Side-chain replacements in a minibinder for gluconate 5-dehydrogenase

The target is bacterial gluconate 5-dehydrogenase.

Target sequence: MPMEAWHKVLNVNVTGTFLMSKAAGRHMIRQKSGKIINIASVAGLKGTDPRFMDTIGYNTSKGAIVTFTKDLAAKWGPDNVHVNAIAPGFFPTKMSKGLLDQGKEMVLDRTPLRRLGGEEDLMGAALFLASRASDYVTGEILSVDGGMNAV

Starting binder: LSDKLFVIIEPIVDPDDTPDTFSYRVTVISPKGIVRLYKVRMKDDITEVEISFDKDGRLKVEGEGVTLEELL

Modelled complex:
Amino acid sequence: MPMEAWHKVLNVNVTGTFLMSKAAGRHMIRQKSGKIINIASVAGLKGTDPRFMDTIGYNTSKGAIVTFTKDLAAKWGPDNVHVNAIAPGFFPTKMSKGLLDQGKEMVLDRTPLRRLGGEEDLMGAALFLASRASDYVTGEILSVDGGMNAV
Amino acid sequence: LSDKLFVIIEPIVDPDDTPDTFSYRVTVISPKGIVRLYKVRMKDDITEVEISFDKDGRLKVEGEGVTLEELL
């Protein structure tokens, strides 16, 4: 992996998410109220098979989102600010199309629910984390992956 | 409904980005439950971003090298 590609993926996924979370969190701390949901990935929770997903920079960047989500939650909890993340599995998108064309069978074989994610699958997790139903949930990384990370 | 403001921060790939910019989709859910979507673009050398929300939950973003676009 070229160093330029490595630096770009870290800037996009880590530095920018940090800056946005910090700025939103400062506002919420002043209000003593707020919830932040970051977007991680199952690729940030464990290694991926290189035959299907050989993306060490992306995987590393998503692992960093896990850690700073937990750390912001610990630091901002006293100010009534929640910080959580959703870790999606594989969803058909423009960005995942090439991977799915080459490895859909491998993804499905590794996904206990035996299907790809759809828009409705993420909406419930977002609503839970964006509602009072999650008022005792902070620092959590919620996998929405059809069980992929469990096996 | 909640009396809390909710923010979802998602990195995105935007075809209008240059090699030195990157973009995020930001979803804001106000205490009244109104959902707004924004695109925030940042230069890669940005070190500070100021975010505020008005009483209706509209996002405001300020900083050298940051832009904001309200989506649908």
């Amino acid at each position: 992996m070229p160093m330029e590609a490595w630096h770009k993926v870290l800037n996009v996924n880590v530095t920018g998410t940090f800056l946005m979370s910090k700025a939103a969190g400062r506002h919420m701390i002043r209000q003593k109220s707020g919830k932040i949901i970051n977007i991680a990935s199952v690729a940030g929770l464990k290694g991926t098979d290189p035959r299907f997903m050989d993306t060490i920079g992306y995987n590393t960047s998503k692992g960093a989102i896990v850690t700073f989500t937990k750390d912001l939650a610990a630091k901002w909890g006293p100010d009534n600010v929640h910080v959580n993340a959703i870790a999606p599995g594989f969803f058909p998108t423009k960005m995942s199309k090439g991977l799915l064309d080459q490895g859909k069978e491998m993804v499905l074989d590794r996904t206990p629910l035996r299907r790809l994610g759809g828009e409705e699958d993420l909406m419930g997790a977002a609503l839970f984390l964006a509602s009072r139903a999650s008022d005792y949930v902070t620092g959590e990384i919620l996998s929405v992956d059809g069980g992929m990370n469990a096996v | 409904l909640s009396d809390k403001l909710f923010v979802i921060i998602e990195p995105i790939v935007d075809p209008d980005d240059t090699p030195d910019t990157f973009s995020y989709r930001v979803t804001v859910i106000s205490p009244k439950g109104i959902v707004r979507l924004y695109k925030v673009r940042m230069k890669d050398d940005i070190t500070e971003v100021e975010i505020s929300f008005d009483k209706d939950g509209r996002l405001k973003v300020e900083g050298e090298g940051v832009t904001l676009e309200e989506l649908l």

Every structure and every verdict on binding here comes from a prediction, not a measurement.

Q: Assuming the binder's F22H variant were built, would it be predicted to beat the starting design at binding?

A: Most likely, yes, and it becomes the baseline. F22, on the binder's second strand, lies against target N11 and V12. Histidine keeps the V12 contact, while binder T21 gains a backbone hydrogen bond and D44 a salt bridge, both to target K8. The smaller, more polar ring may let these residues settle closer.

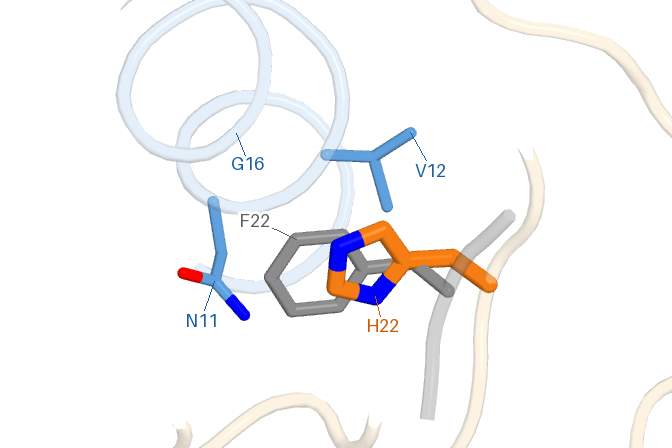
F22H near target N11, V12 and G16, with the old side chain gray, the new one orange and the target residues blue. Here and below, any dashes link polar atoms that lie close in one sampled model; the text goes by what most predictions agree on, which may be fewer bonds.

Q: What happens to predicted binding in the S2E variant?

A: It likely stays put, and the baseline stands. This loop serine only grazes target S131 and R132. Glutamate forms a salt bridge with R132 but also approaches the target's negative D135, so attraction and repulsion may cancel.

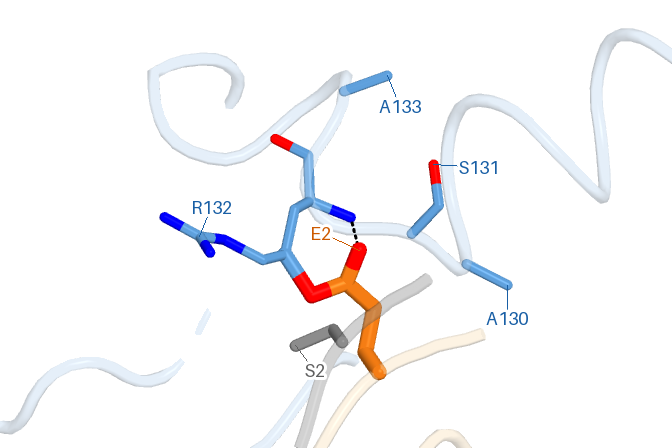
S2E near target A130, S131, R132 and A133.

Q: What would you expect D44S to do to binding strength, if anything?

A: Probably nothing, so D44 stays. Serine gives up this loop's salt bridge to target K8, and binder P19 and T21 lose their backbone hydrogen bonds to that lysine. Binder H22 now meets K8, which may compensate.

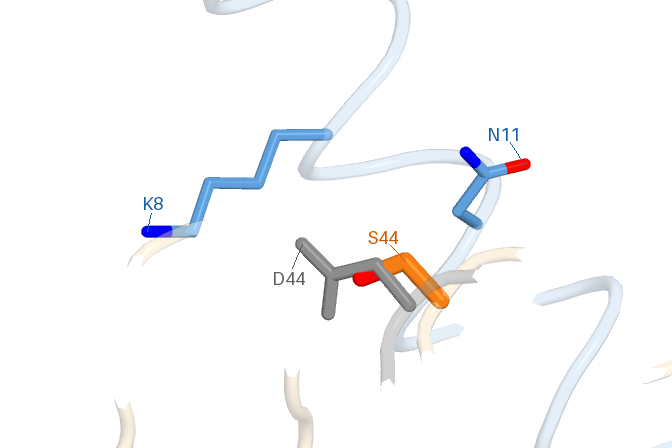
D44S near target K8 and N11.

Q: Would a variant with L5V and E50Q be predicted to bind better than the baseline?

A: Probably not; they would be even, and neither replacement is kept. Valine loses leucine's contact with target M28 but retains the backbone hydrogen bond to K35. Glutamine gives up the salt bridge to target R26. The contacts do not explain why these losses are tolerated.

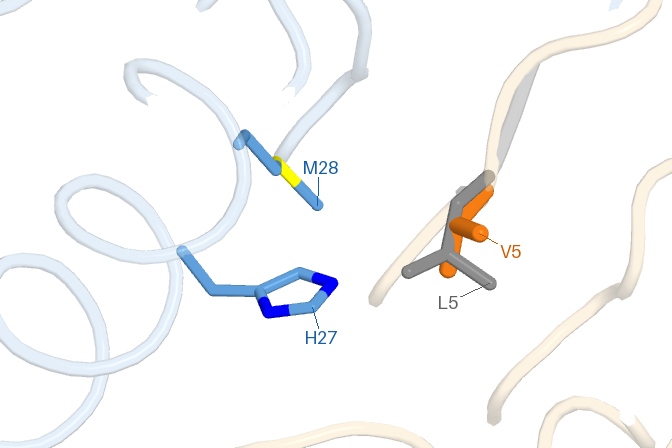
L5V near target H27 and M28.

Q: What happens to modelled binding with E10F?

A: It likely goes down, so E10 stays. Both side chains rest against target I39 from the binder's first strand, and the contacts offer no clear cause. Perhaps this spot suits a flexible, charged group better than a bulky ring.

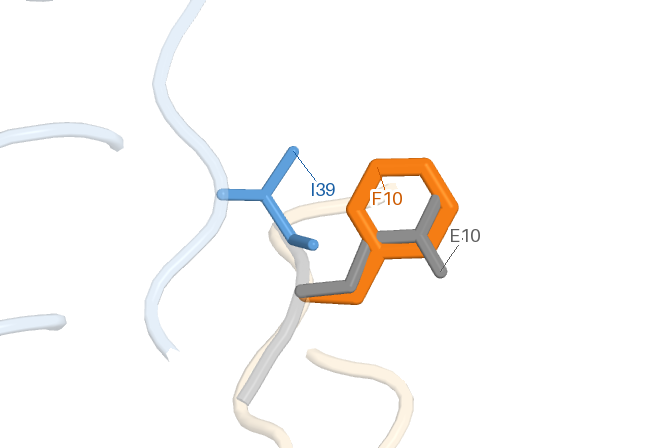
E10F near target I39.

Q: What would you expect from L1V and F53P together?

A: Binding is predicted to weaken, and the baseline stands. Binder residue 1 only skims the target either way. On the fourth strand, proline still touches target H27 and adds a backbone hydrogen bond to it. Proline lacks an amide hydrogen and often distorts strands, a plausible cause, though this step does not separate the replacements.

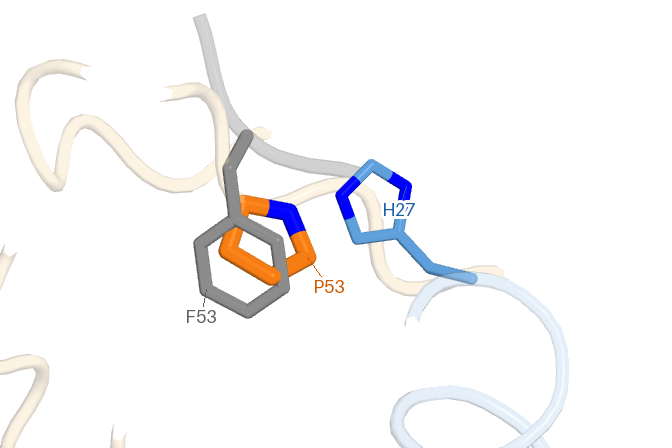
F53P near target H27.

Q: If the F6V variant were built, would it be expected to beat the baseline?

A: Most likely, yes, by a large margin, and it becomes the baseline. F6, on the first strand, touches target K35, A130 and S131. Valine trades S131 for I37, while binder S2 gains a hydrogen bond to the backbone of target A130. Valine favors strands, and its compact shape probably fits this space better.

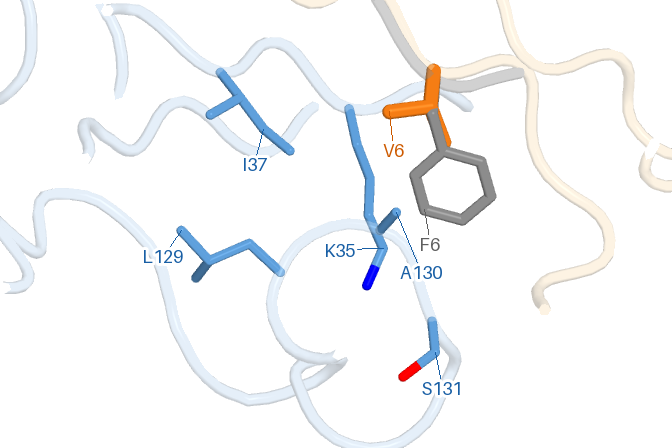
F6V near target K35, I37, L129, A130 and S131.

Q: What happens to predicted binding with I51M and L72N?

A: It likely goes up, and both join the baseline. Methionine, on the fourth strand, meets target M20, A23 and A24, as isoleucine does, but binder V7 and F53 now reach A24 too. Its flexibility may allow a snugger fit. Binder residue 72 has no lasting target contact in either form, yet the credit belongs to the pair.

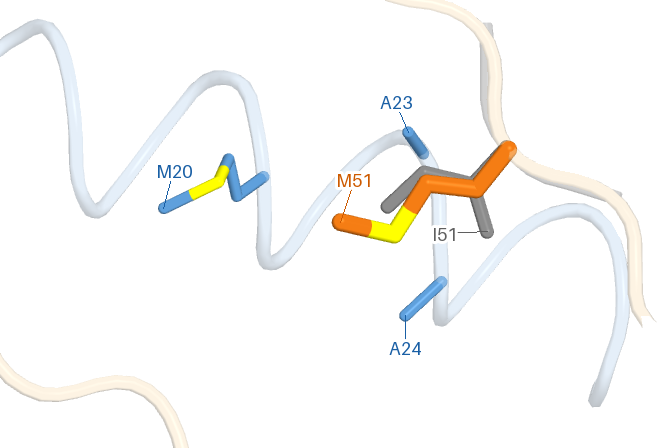
I51M near target M20, A23 and A24.

Q: What would you expect E50I to do to binding?

A: Probably nothing, so E50 stays. This fourth-strand position exchanges its salt bridge to target R26 for a faint touch on A23. As with glutamine earlier, losing that bridge seems to cost little, perhaps because water competes for the charges.

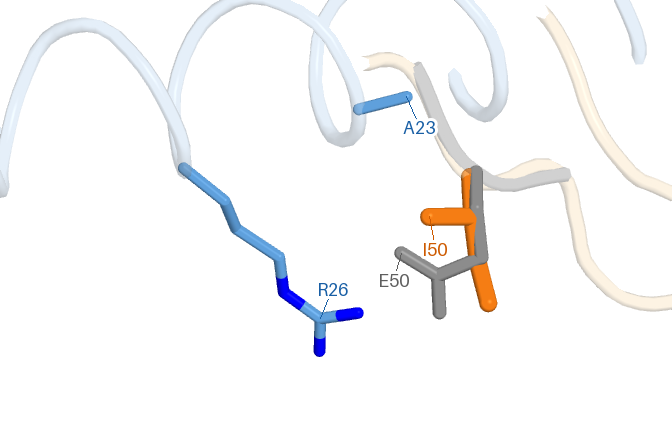
E50I near target A23 and R26.

Q: Would K4M with E70Q be expected to bind better than the baseline?

A: Probably not; they would tie, and neither is carried forward. In the opening loop, methionine keeps lysine's contacts with target G34 and K35, loses the salt bridge to D135 and reaches H82, possibly an even trade. Binder residue 70, on the sixth strand, makes no steady contact either way.

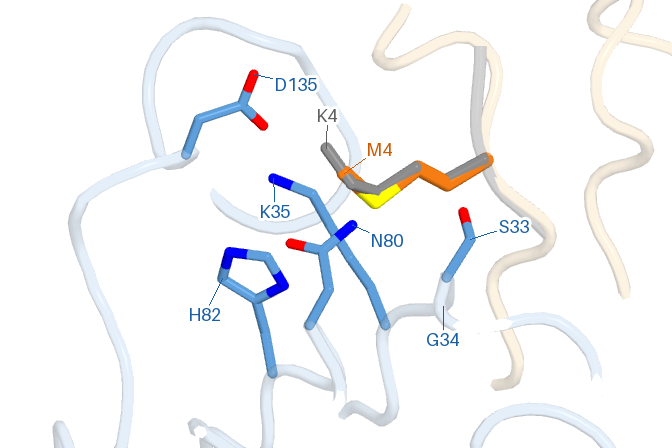
K4M near target G34, K35, H82 and D135.

Q: What happens to computed binding with Y24G and T47M?

A: It likely drops, and the baseline stands. Y24, on the second strand, hydrogen-bonds to the backbone of target V12 and lies against G16 and M20. Glycine retains only a trace of the M20 contact, and nearby hydrogen bonds rearrange. Loop residue 47 loses just a light touch on target L19. The missing tyrosine is the likelier cause, although neither replacement is tested alone.

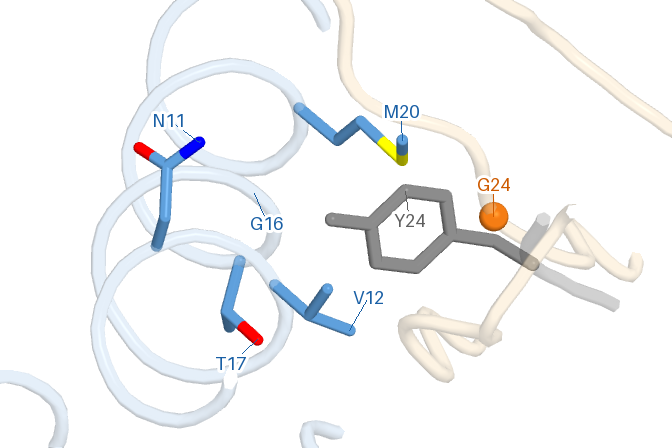
Y24G near target V12, G16 and M20.

Q: What effect, if any, would you expect from E48M?

A: Probably none, so E48 stays. Charged or nonpolar, this loop residue merely brushes target L19, apparently too lightly to matter.

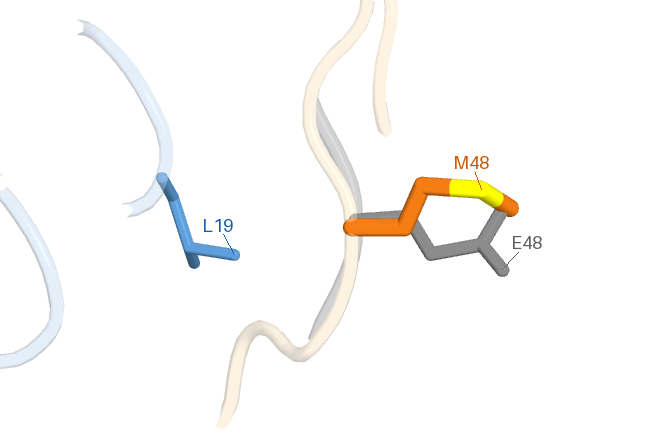
E48M near target L19.

Q: Assuming D3N were built, would it be predicted to outdo the baseline?

A: Probably not; they would be level, and D3 stays. Neither side chain holds a contact with the target from this loop, so removing the charge presumably changes little.

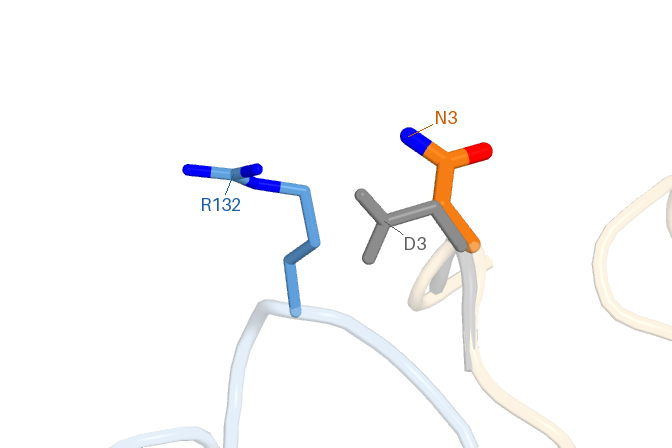
D3N near target R132.

Q: What happens to modelled binding in the V61A variant?

A: It likely holds steady, and V61 stays. This fifth-strand position is off the interface before and after, so trimming it removes no target contact.

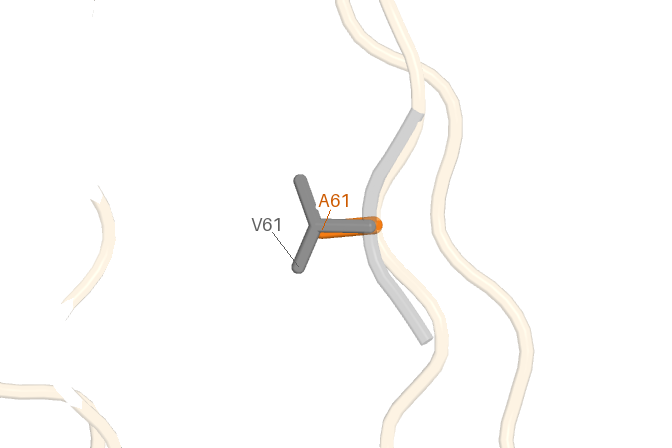
V61A, with no target residue close enough to be drawn.

Q: What would you expect D44E to do to binding strength?

A: Probably nothing, and the baseline stands. Glutamate keeps the charge and the backbone hydrogen bond to target N11, yet the longer side chain loses the salt bridge to K8. New contacts, including binder I9 with target T17, may offset the loss.

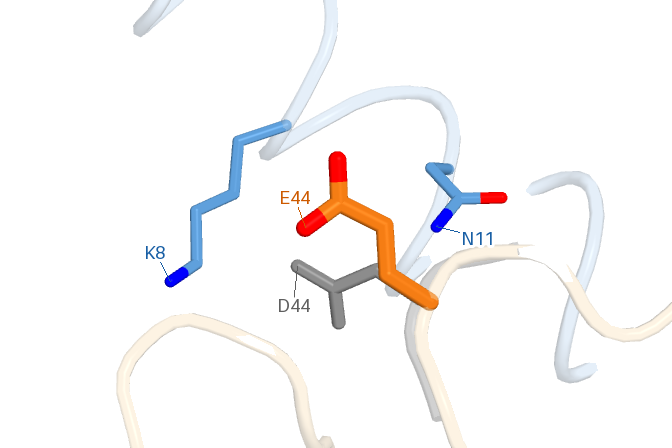
D44E near target K8 and N11.

Q: Would H22Q with D44N be expected to beat the baseline?

A: Probably not; they would be even, and neither is kept. Glutamine preserves the contact with target V12 and adds a hydrogen bond to N11. Asparagine keeps its backbone bond to target N11 but loses the K8 salt bridge, which again looks dispensable.

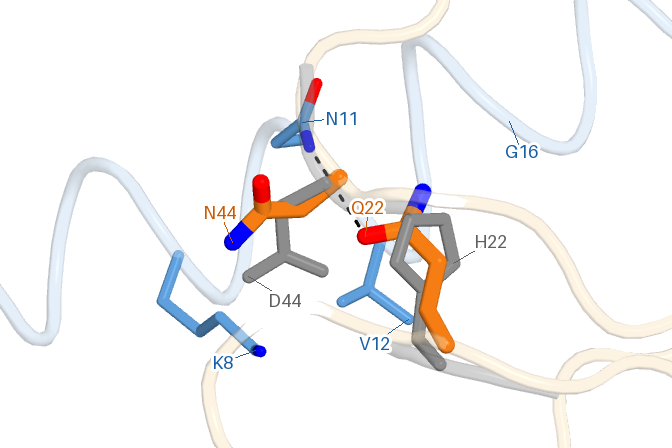
H22Q and D44N near target K8, N11, V12 and G16.

The best design of the series carries F6V, F22H, I51M and L72N. It is predicted to bind far better than the start, with a confidently modelled interface.

Final binder: LSDKLVVIIEPIVDPDDTPDTHSYRVTVISPKGIVRLYKVRMKDDITEVEMSFDKDGRLKVEGEGVTLEELN

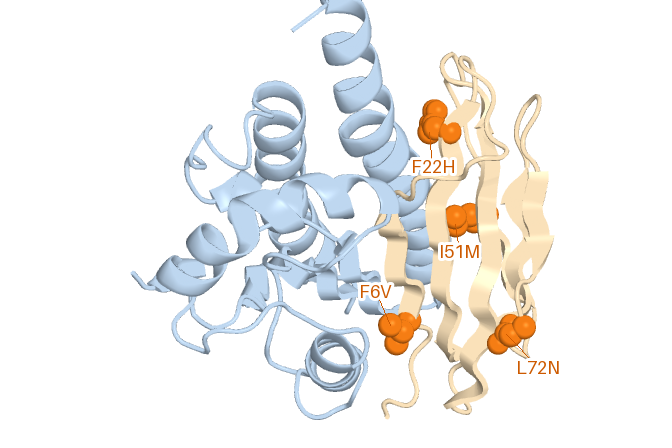
The final complex, with the target pale blue, the binder pale orange and the side chains that differ from the start as orange spheres.

So what does this target want? The predictions favor a binder whose L5, V7 and I9 pair backbone to backbone with the target strand at K35, I37 and I39, with compact valine much preferred to phenylalanine at binder position 6. They also favor nonpolar cover over the target helix bearing M20, A23, A24 and H27, supplied by binder I9, V26, V40, M42, M51 and F53. Beside target V12, they favor polar histidine at binder position 22, or possibly glutamine, and a tyrosine at 24 that offers both a ring and a hydrogen bond.

Salt bridges from binder positions 2, 4, 44 and 50 appear to make little difference to predicted binding. The replacements to avoid are phenylalanine at binder position 10 and, on the evidence of paired replacements, glycine at 24 and proline at 53.